Side-chain swaps in a minibinder against a terminase

The target was a terminase from the Terrabacteria group, possibly a single domain of it.

Target sequence: MEANPAEAERFFGNRIVAGSRSWLQPGQWESRKAVTSVKPRTKVCAGFDGSETNDVTGIRLETLDFHQFTPRYFDGEREAIWDPRNWDGRVPRPEIHRAWEDINNQFEIVRAYCDPFKFETELDEWKAAYGDKVFFEWRTNRISQMHATLERMKTDIIEPDSKFSHDGCETTAFHMRNAVERARQGQTYILGKASELQKIDLAMSSVLAHEAAADAVASGANAVTEPEYTYVF

Starting binder sequence: MSARERRIARGLAILARLREWMARVAEKIRRLEDDDDDDDDDHRERLERLRDIYAFLVARYAEVARKVARELR

In silico complex, binder last:
């Protein structure tokens, strides 16, 4: 007989919930890789999923023709991905502020979905700085909303006539492979990680970025405007 | 407009946005410092976050200002 609840969960329940159904099948995410340069001042949408310790924080951007990528900041030297193990055990909030500022100087952000957990003050300031019609709170613990978002993203990854593509970001690909379905009531699910070490934060940021891009296009934000332009300071 | 003139105009626009943002954050800090709940952990944490954001804004403003000044020479 099992000695503790964690082993019971792993052998009898956890497999069905945590590890029995990967969100994506092998190769599905990878099949959408396309190398594309994104021009300065392109209209983009964003997804932000942040943490304070242990979990990774990241920003994913998506163009209005549905190409998703991890932005770079600090004159292109840094990716907008923060693992607290590389930052003295804590997500470096000043780096996040710098990344948003540099991203807003490189691109025109038209819609950004941010989970406010642990970042409520920062999100208020980002709304004030970059637009309260641009930056939106997106609570990933709202199961119905999250499930619909996940199904939209999965459909657009899988369906042959979808225009969705991505940059092949290695961290995002790893997090996508880690993501499993966690069943909820009403035949819904949300994402979970199969183990504490198998992080999914960039998968969450990716899902939020795609939802923001889909919503932006549905609202007519994809009307073309020729940029004249300019460079990051 | 020349490329140099576009860089200057962009830099000045960034400085204006940063200055407006700094003013709003400074006012929020002042109001929280006057709040009766000064010893609340949540209140202290919000104040700490705003002070960190303000410090970021000051540093970024100085950086952009130096770049604009170089363009103007």
């Amino acid at each position: 007989m099992e000695a503790n609840p964690a082993e019971a969960e792993r052998f009898f329940g956890n497999r069905i919930v945590a590890g029995s159904r990967s969100w994506l099948q092998p190769g599905q995410w990878e099949s959408r890789k396309a190398v594309t340069s994104v021009k300065p001042r392109t209209k983009v949408c964003a997804g932000f999923d942040g943490s304070e310790t242990n979990d990774v924080t990241g920003i994913r951007l998506e163009t209005l023709d549905f190409h998703q990528f991890t932005p770079r900041y600090f004159d292109g030297e840094r990716e907008a991905i923060w693992d607290p193990r590389n930052w003295d055990g804590r997500v470096p909030r000043p780096e996040i502020h710098r990344a948003w500022e540099d991203i807003n100087n490189q691109f025109e952000i038209v819609r950004a979905y941010c989970d406010p957990f642990k970042f409520e003050t920062e999100l208020d300031e980002w709304k004030a700085a970059y637009g309260d019609k641009v930056f939106f709170e997106w609570r990933t613990n709202r199961i119905s909303q999250m499930h619909a978002t996940l199904e939209r993203m999965k459909t657009d990854i899988i369906e042959p006539d979808s225009k969705f593509s991505h940059d092949g970001c290695e961290t995002t690909a790893f997090h996508m492979r880690n993501a499993v379905e966690r069943a909820r009531q009403g035949q819904t699910y949300i994402l979970g990680k199969a183990s504490e070490l198998q992080k999914i934060d960039l998968a969450m940021s990716s899902v939020l970025a795609h939802e923001a891009a889909a919503d932006a296009v549905a609202s007519g934000a994809n009307a073309v405007t020729e940029p004249e332009y300019t460079y990051v300071f | 407009m020349s490329a140099r003139e576009r860089r200057i105009a962009r830099g000045l626009a960034i400085l204006a946005r940063l200055r407006e943002w700094m003013a709003r954050v400074a006012e929020k800090i002042r109001r929280l410092e006057d709040d009766d709940d000064d010893d609340d952990d949540d209140h202290r944490e919000r104040l700490e976050r705003l002070r960190d954001i303000y410090a970021f804004l000051v540093a970024r403003y100085a950086e952009v200002a130096r770049k604009v000044a170089r363009e103007l020479r």

All structures and binding effects here were computed rather than measured, and they could be mistaken.

1. With Asp34→Asn, the predicted affinity of the binder for the target fell sharply from that of the starting design, which remained the reference. Asp34, on the binder's first helix, had no lasting contact with the target, yet the variant could not be placed reliably. The contacts did not explain this. Such a large response to a small change outside the interface suggested that the starting pose was fragile.

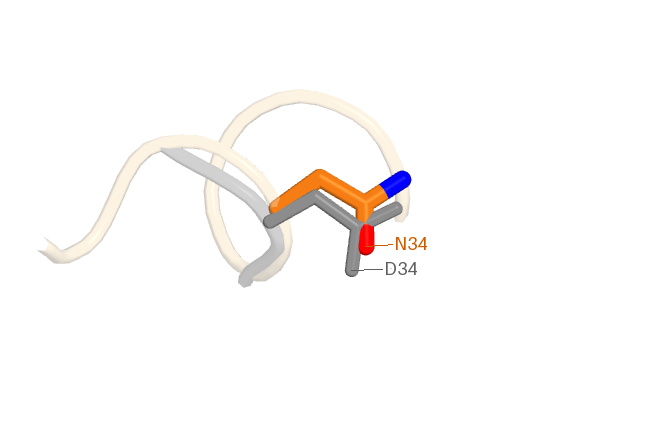
Asp34→Asn laid onto the reference pose, with the old side chain gray and the new one orange; target residues, blue in these close-ups, are too distant to appear here. In every panel, a dashed line is a polar contact in that particular model; a bond that most other predictions lack is treated as absent in the text.

2. Arg10→Lys yielded a binder expected to grip the target far less firmly than the reference. On the first helix, Arg10 had rested against the target's Asn105 and hydrogen-bonded to its backbone, while sitting near the like charge of the target's Arg41. The lysine variant had no dependable pose. Lysine keeps the positive charge but offers fewer hydrogen-bonding options, so it may have kept the repulsion while losing the attachment.

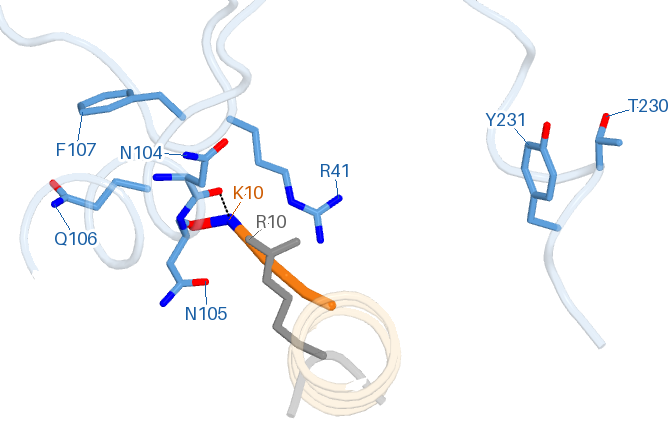
Arg10→Lys, with target residues including Arg41, Asn104, Asn105 and Tyr231.

3. When Arg10→Phe was modeled, the complex was strongly destabilized, and no convincing arrangement emerged. Phenylalanine removed the charge near the target's Arg41, but its ring cannot donate a hydrogen bond to the Asn105 backbone. Removing the charge was therefore not enough, and a well-placed polar group may have mattered at this position.

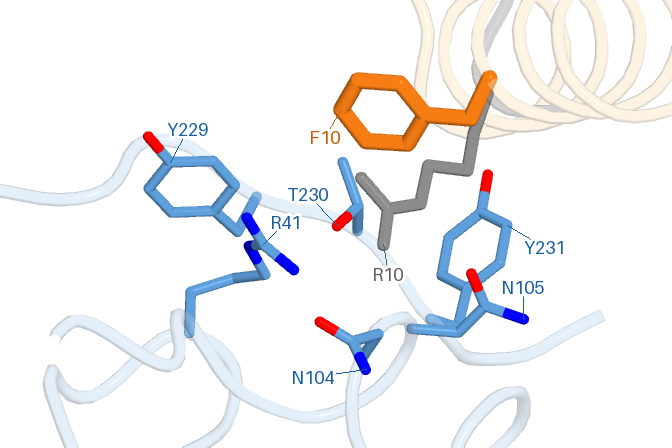
Arg10→Phe laid onto the reference pose, with target residues including Arg41, Asn105 and Tyr231.

4. Arg17→Phe was expected to weaken the complex greatly. Arg17, further along the first helix, had only grazed the target's Asn105, and the variant's position on the target was uncertain. That light contact hardly accounted for the result, although a flexible positive side chain plausibly suited this acidic region of the target better than a rigid, oily ring.

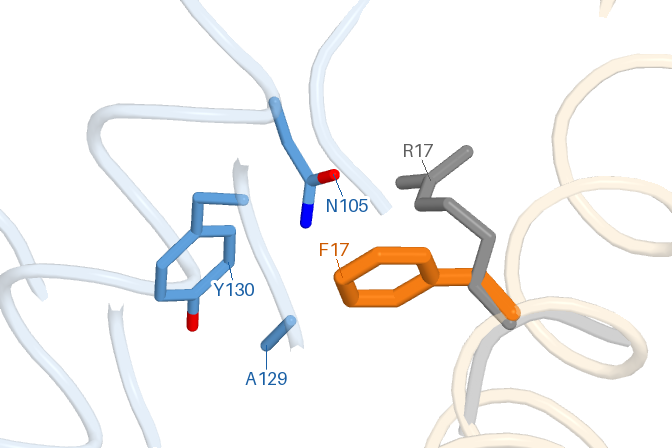
Arg17→Phe laid onto the reference pose, with the target's Asn105, Ala129 and Tyr130.

5. Per the model, Trp21→Met probably lowered affinity by a wide margin. Trp21, on the first helix, had lain against the target's Glu125, Ala129 and Tyr130 and hydrogen-bonded to Glu125. With methionine, no reliable complex was found. Tryptophan combines a broad, flat surface with a ring NH, and methionine, though hydrophobic, probably replaced neither.

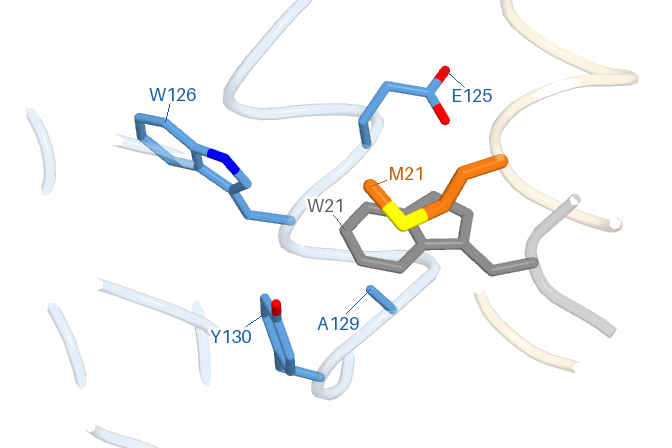
Trp21→Met, with the target's Glu125, Trp126, Ala129 and Tyr130.

6. With Ile14→Leu, Arg24→His and Leu50→Phe together, predicted affinity dropped steeply. On the first helix, Ile14 had brushed the target's Glu101 and Asn105, and Arg24 had brushed Ala128 and Ala129. Leu50, on the second helix, had fitted against the target's Thr121 and Glu125. The variant had no trustworthy pose. A bulky ring might have crowded the space that leucine filled, but no single swap could be blamed.

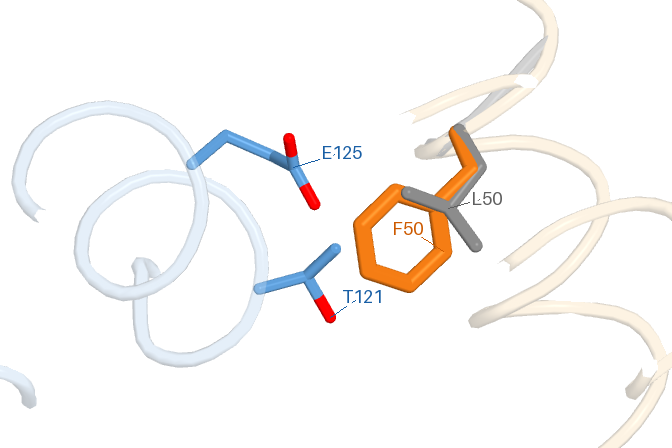
Leu50→Phe laid onto the reference pose, with the target's Thr121 and Glu125.

7. Arg10→Tyr, Arg24→Met and Arg49→Lys yielded a binder predicted to hold the target much more loosely than the reference. Arg49, on the second helix, had formed a salt bridge with the target's Glu122 and leaned on Thr121, Glu122 and the like-charged Arg93. The variant could not be positioned with confidence. Lysine might have reproduced those contacts poorly, but a ring had already fared badly at position 10, and the loss of Arg24 complicated the reading further.

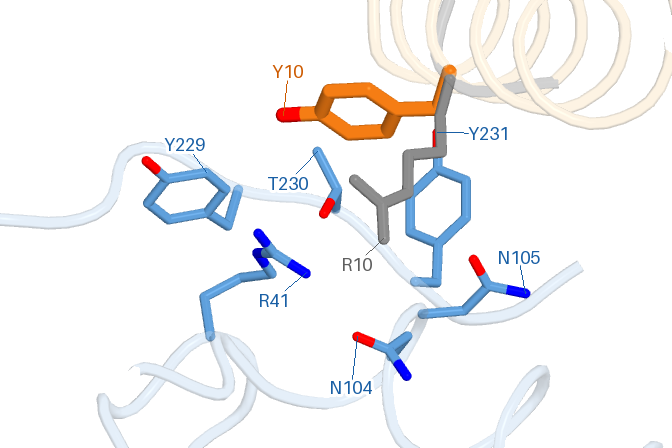
Arg10→Tyr laid onto the reference pose, with target residues including Arg41, Asn105 and Tyr231.

8. When Leu50→Asn was modeled, the complex became far less stable and had no well-defined pose. This time position 50 changed alone. Leucine had covered the target's Thr121 and Glu125, both of which carry nonpolar carbons alongside their polar groups. Asparagine is similar in shape but polar and less comfortable in a helix, so the result suggested a need for a suitably sized nonpolar side chain.

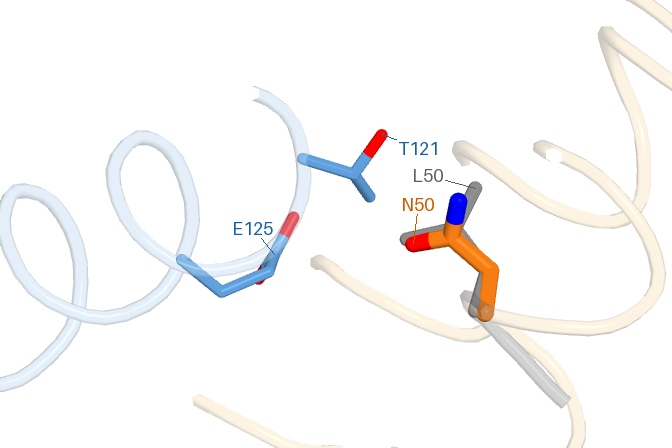
Leu50→Asn laid onto the reference pose, with the target's Thr121 and Glu125.

9. The combination of Arg4→Ala, Arg24→Phe and Arg60→Gly was expected to weaken the complex severely. Arg4 had made no persistent target contact and Arg24 only a glancing one. Arg60, on the second helix, had formed salt bridges with the target's Glu101 and Asp102, despite the nearby positive Arg98. No credible pose remained. Glycine cannot make those bridges and tends to loosen helices, which made it a plausible but unproven cause.

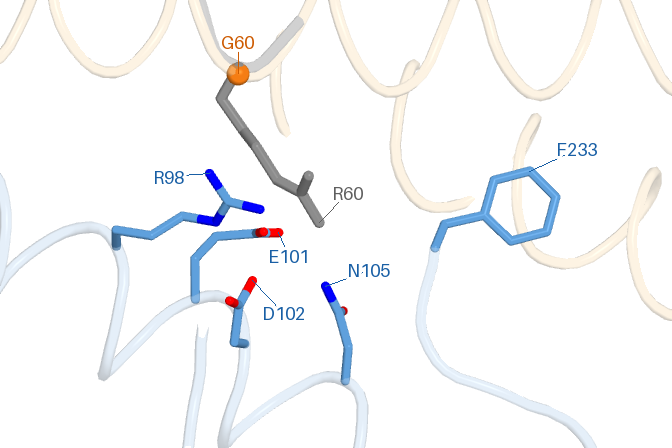
Arg60→Gly laid onto the reference pose, with target residues including Arg98, Glu101 and Asp102.

10. Per the model, Arg7→Phe, Arg10→Gln and Arg44→Gln probably boosted affinity greatly, and this variant became the reference. On the first helix, Arg7 had made no lasting contact, whereas Phe7 settled against Tyr231 and Phe233 at the target's C-terminal end. Gln10 lay against the same residues and hydrogen-bonded to the backbone of Tyr229 and Tyr231, in place of arginine's attachment to Asn105. Position 44, on the second helix, stayed out of steady contact. Elsewhere, the binder's Arg49 gained a hydrogen bond to the backbone of the target's Lys118, and Arg60 lost its hold on Glu101. Glutamine can hydrogen-bond without repelling the target's Arg41, a combination that lysine and phenylalanine lacked, and Phe7 suited its aromatic neighbors. Still, the gain belonged to the swaps as a set.

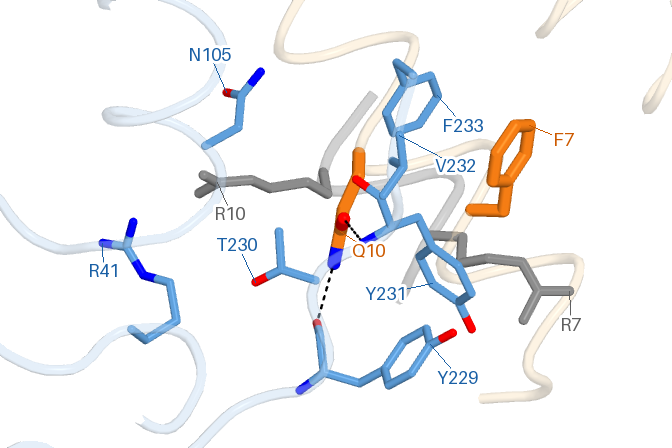
Arg10→Gln and Arg7→Phe, with target residues including Arg41, Asn105, Tyr229, Tyr231 and Phe233.

11. With Phe7→Met, predicted affinity fell far below that of the new reference. Phe7 had nestled against the target's Tyr231 and Phe233, and the methionine variant could not be placed securely. Because this swap came alone, it supported a real role for Phe7. A rigid ring probably matched those aromatic side chains better than a flexible hydrophobic chain did.

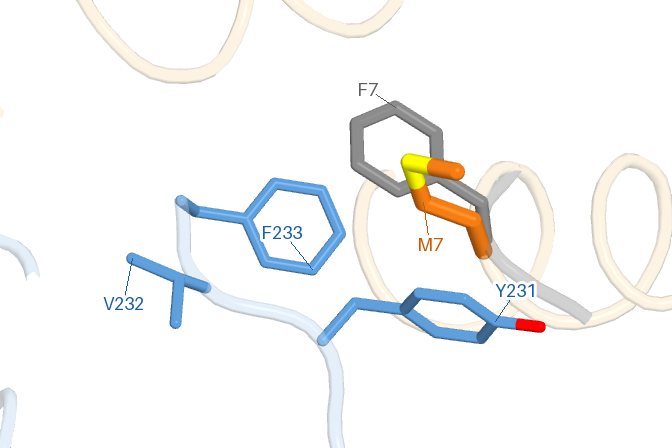
Phe7→Met laid onto the reference pose, with the target's Tyr231, Val232 and Phe233.

12. Asp52→Glu yielded a binder predicted to grip the target more firmly, and it was carried forward as the reference. The binder's Asp52, on the second helix, had not reached the target consistently. Glutamate, longer by one carbon, rested against the target's Arg93 and Pro94, although it also came near the like charge of Glu122. The added reach, perhaps helped by glutamate's greater preference for helices, apparently outweighed that repulsion.

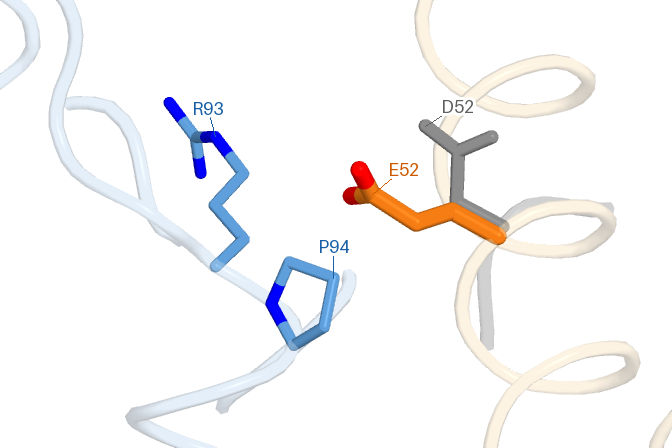
Asp52→Glu on the binder, with the target's Arg93 and Pro94.

13. When Leu18→Arg, Arg49→Gln and Leu50→Ser were modeled together, the complex was markedly destabilized. Leu18, on the first helix, had only skimmed the target's Glu101. Arg18 formed a salt bridge with it, but the binder's Arg17 lost its own bridge to that residue. Arg49 had bridged to the target's Glu52 and Glu122, whereas Gln49 lay against Arg93 and Pro94 and hydrogen-bonded to the Val91 backbone. Ser50 gave up leucine's contacts with Thr121 and Glu125. The binder's Arg60 also traded its bridge with Asp102 for one with Glu101, and Lys28 no longer rested on Glu125. The new polar contacts seemingly could not repay these losses. The result agreed with Leu50→Asn, though it did not isolate any swap.

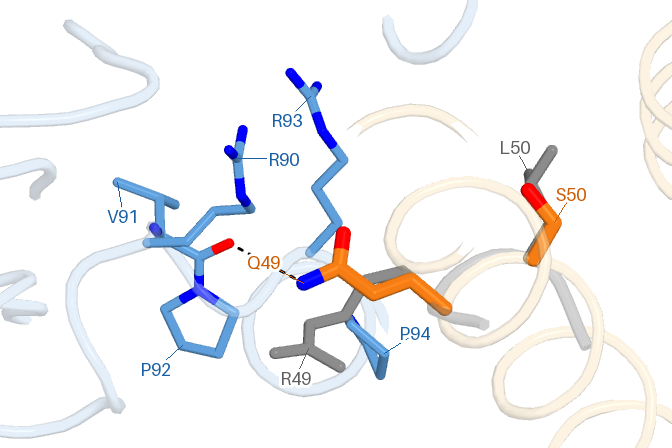
Arg49→Gln and Leu50→Ser, with the old binder laid onto the new pose and the target's Arg90, Val91, Pro92, Arg93 and Pro94.

14. His43→Thr was expected to leave the strength of the complex about the same, and the reference kept histidine. Neither side chain at this position on the second helix made lasting contact with the target, which fitted the neutral outcome.

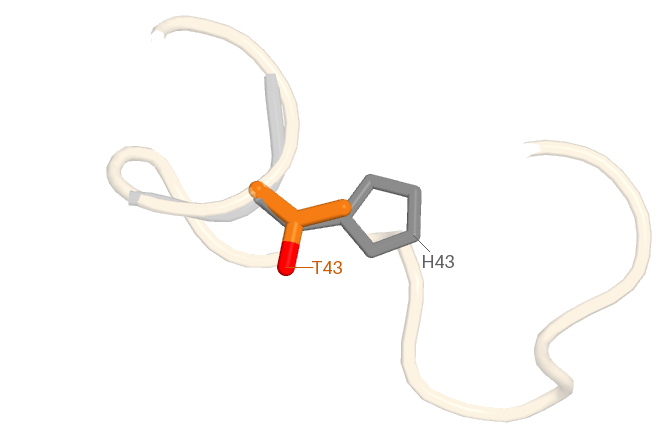
His43→Thr, with no target residue near enough to be drawn.

15. Per the model, Ile53→Val, Phe56→Val and Glu63→Asn probably lowered affinity substantially. All lay on the second helix. Ile53 had touched the target's His97, Glu122 and Glu125, but Val53 reached only His97. Phe56 had covered His97, Arg98 and Glu101, while Val56 met Pro94 and His97. Glu63 had formed a salt bridge with the target's Arg98, whereas Asn63 merely brushed Phe233. Elsewhere, the binder's Gln10, Trp21 and Arg60 gained contacts with Thr230, Glu101 and Phe233 respectively, while Lys28 stopped resting on Glu125 and Arg60 on Arg98. The smaller side chains probably left the interface underfilled and Arg98 without its partner, although their separate effects were unknown.

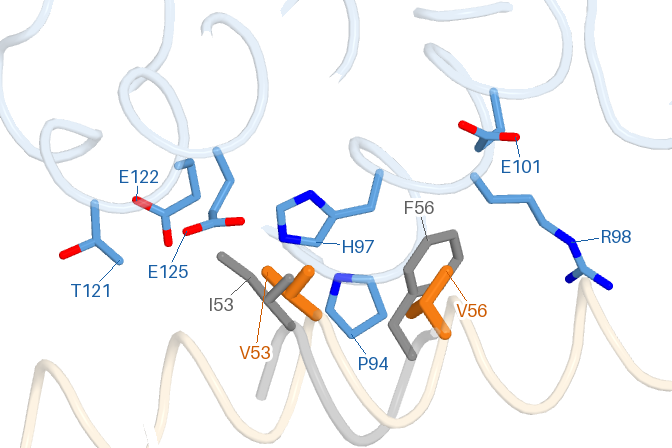
Phe56→Val and Ile53→Val, with target residues including Pro94, His97, Arg98, Glu101, Glu122 and Glu125.

The best design overall was variant 12, which carried Arg7→Phe, Arg10→Gln, Arg44→Gln and Asp52→Glu. It was predicted to bind far better than the starting design, with a confidently modeled interface.

Final binder sequence: MSARERFIAQGLAILARLREWMARVAEKIRRLEDDDDDDDDDHQERLERLREIYAFLVARYAEVARKVARELR

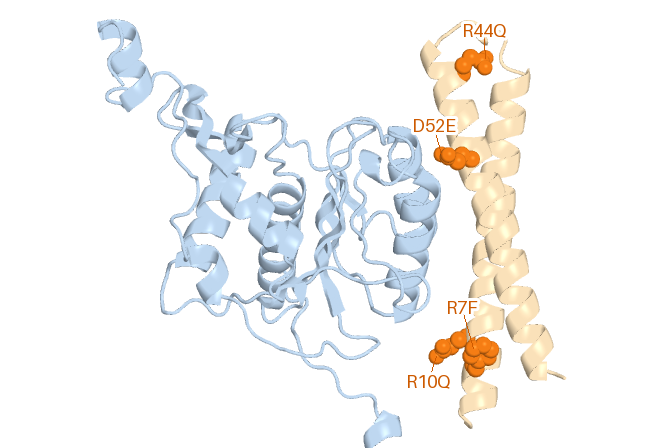
The final complex, with the target pale blue, the binder pale orange and the side chains that differ from the start as orange spheres.

The predictions favored a binder that covered the target's helices with sizable hydrophobic side chains: Trp21 against Glu125, Ala129 and Tyr130, Leu50 against Thr121 and Glu125, and Ile53 and Phe56 around His97. Single swaps supported Trp21 and Leu50 most directly, though on a seemingly fragile starting pose.

Around that core, the predictions favored complementary charges. The binder's Arg17 paired with the target's Glu101, Lys28 with Glu125, Arg49 with Glu122 and the loop residue Glu52, Arg60 with Asp102, and Glu63 with Arg98. At binder position 52, glutamate was preferred for its apparent reach toward Arg93 and Pro94. Near the binder's N-terminus, the favored pairing was an aromatic ring at position 7 and a neutral hydrogen-bonding side chain at position 10. Their contacts with the target's C-terminal end were not among the final model's main ones, so that geometry was less certain.

The changes to avoid, on these predictions, were methionine at 7 or 21, lysine or a ring at 10, phenylalanine at 17, and a small polar residue at 50. Combinations that shrank the hydrophobic core or removed its surrounding salt bridges also fared poorly. Even positions away from the target needed checking, since His43→Thr was tolerated and Asp34→Asn was not.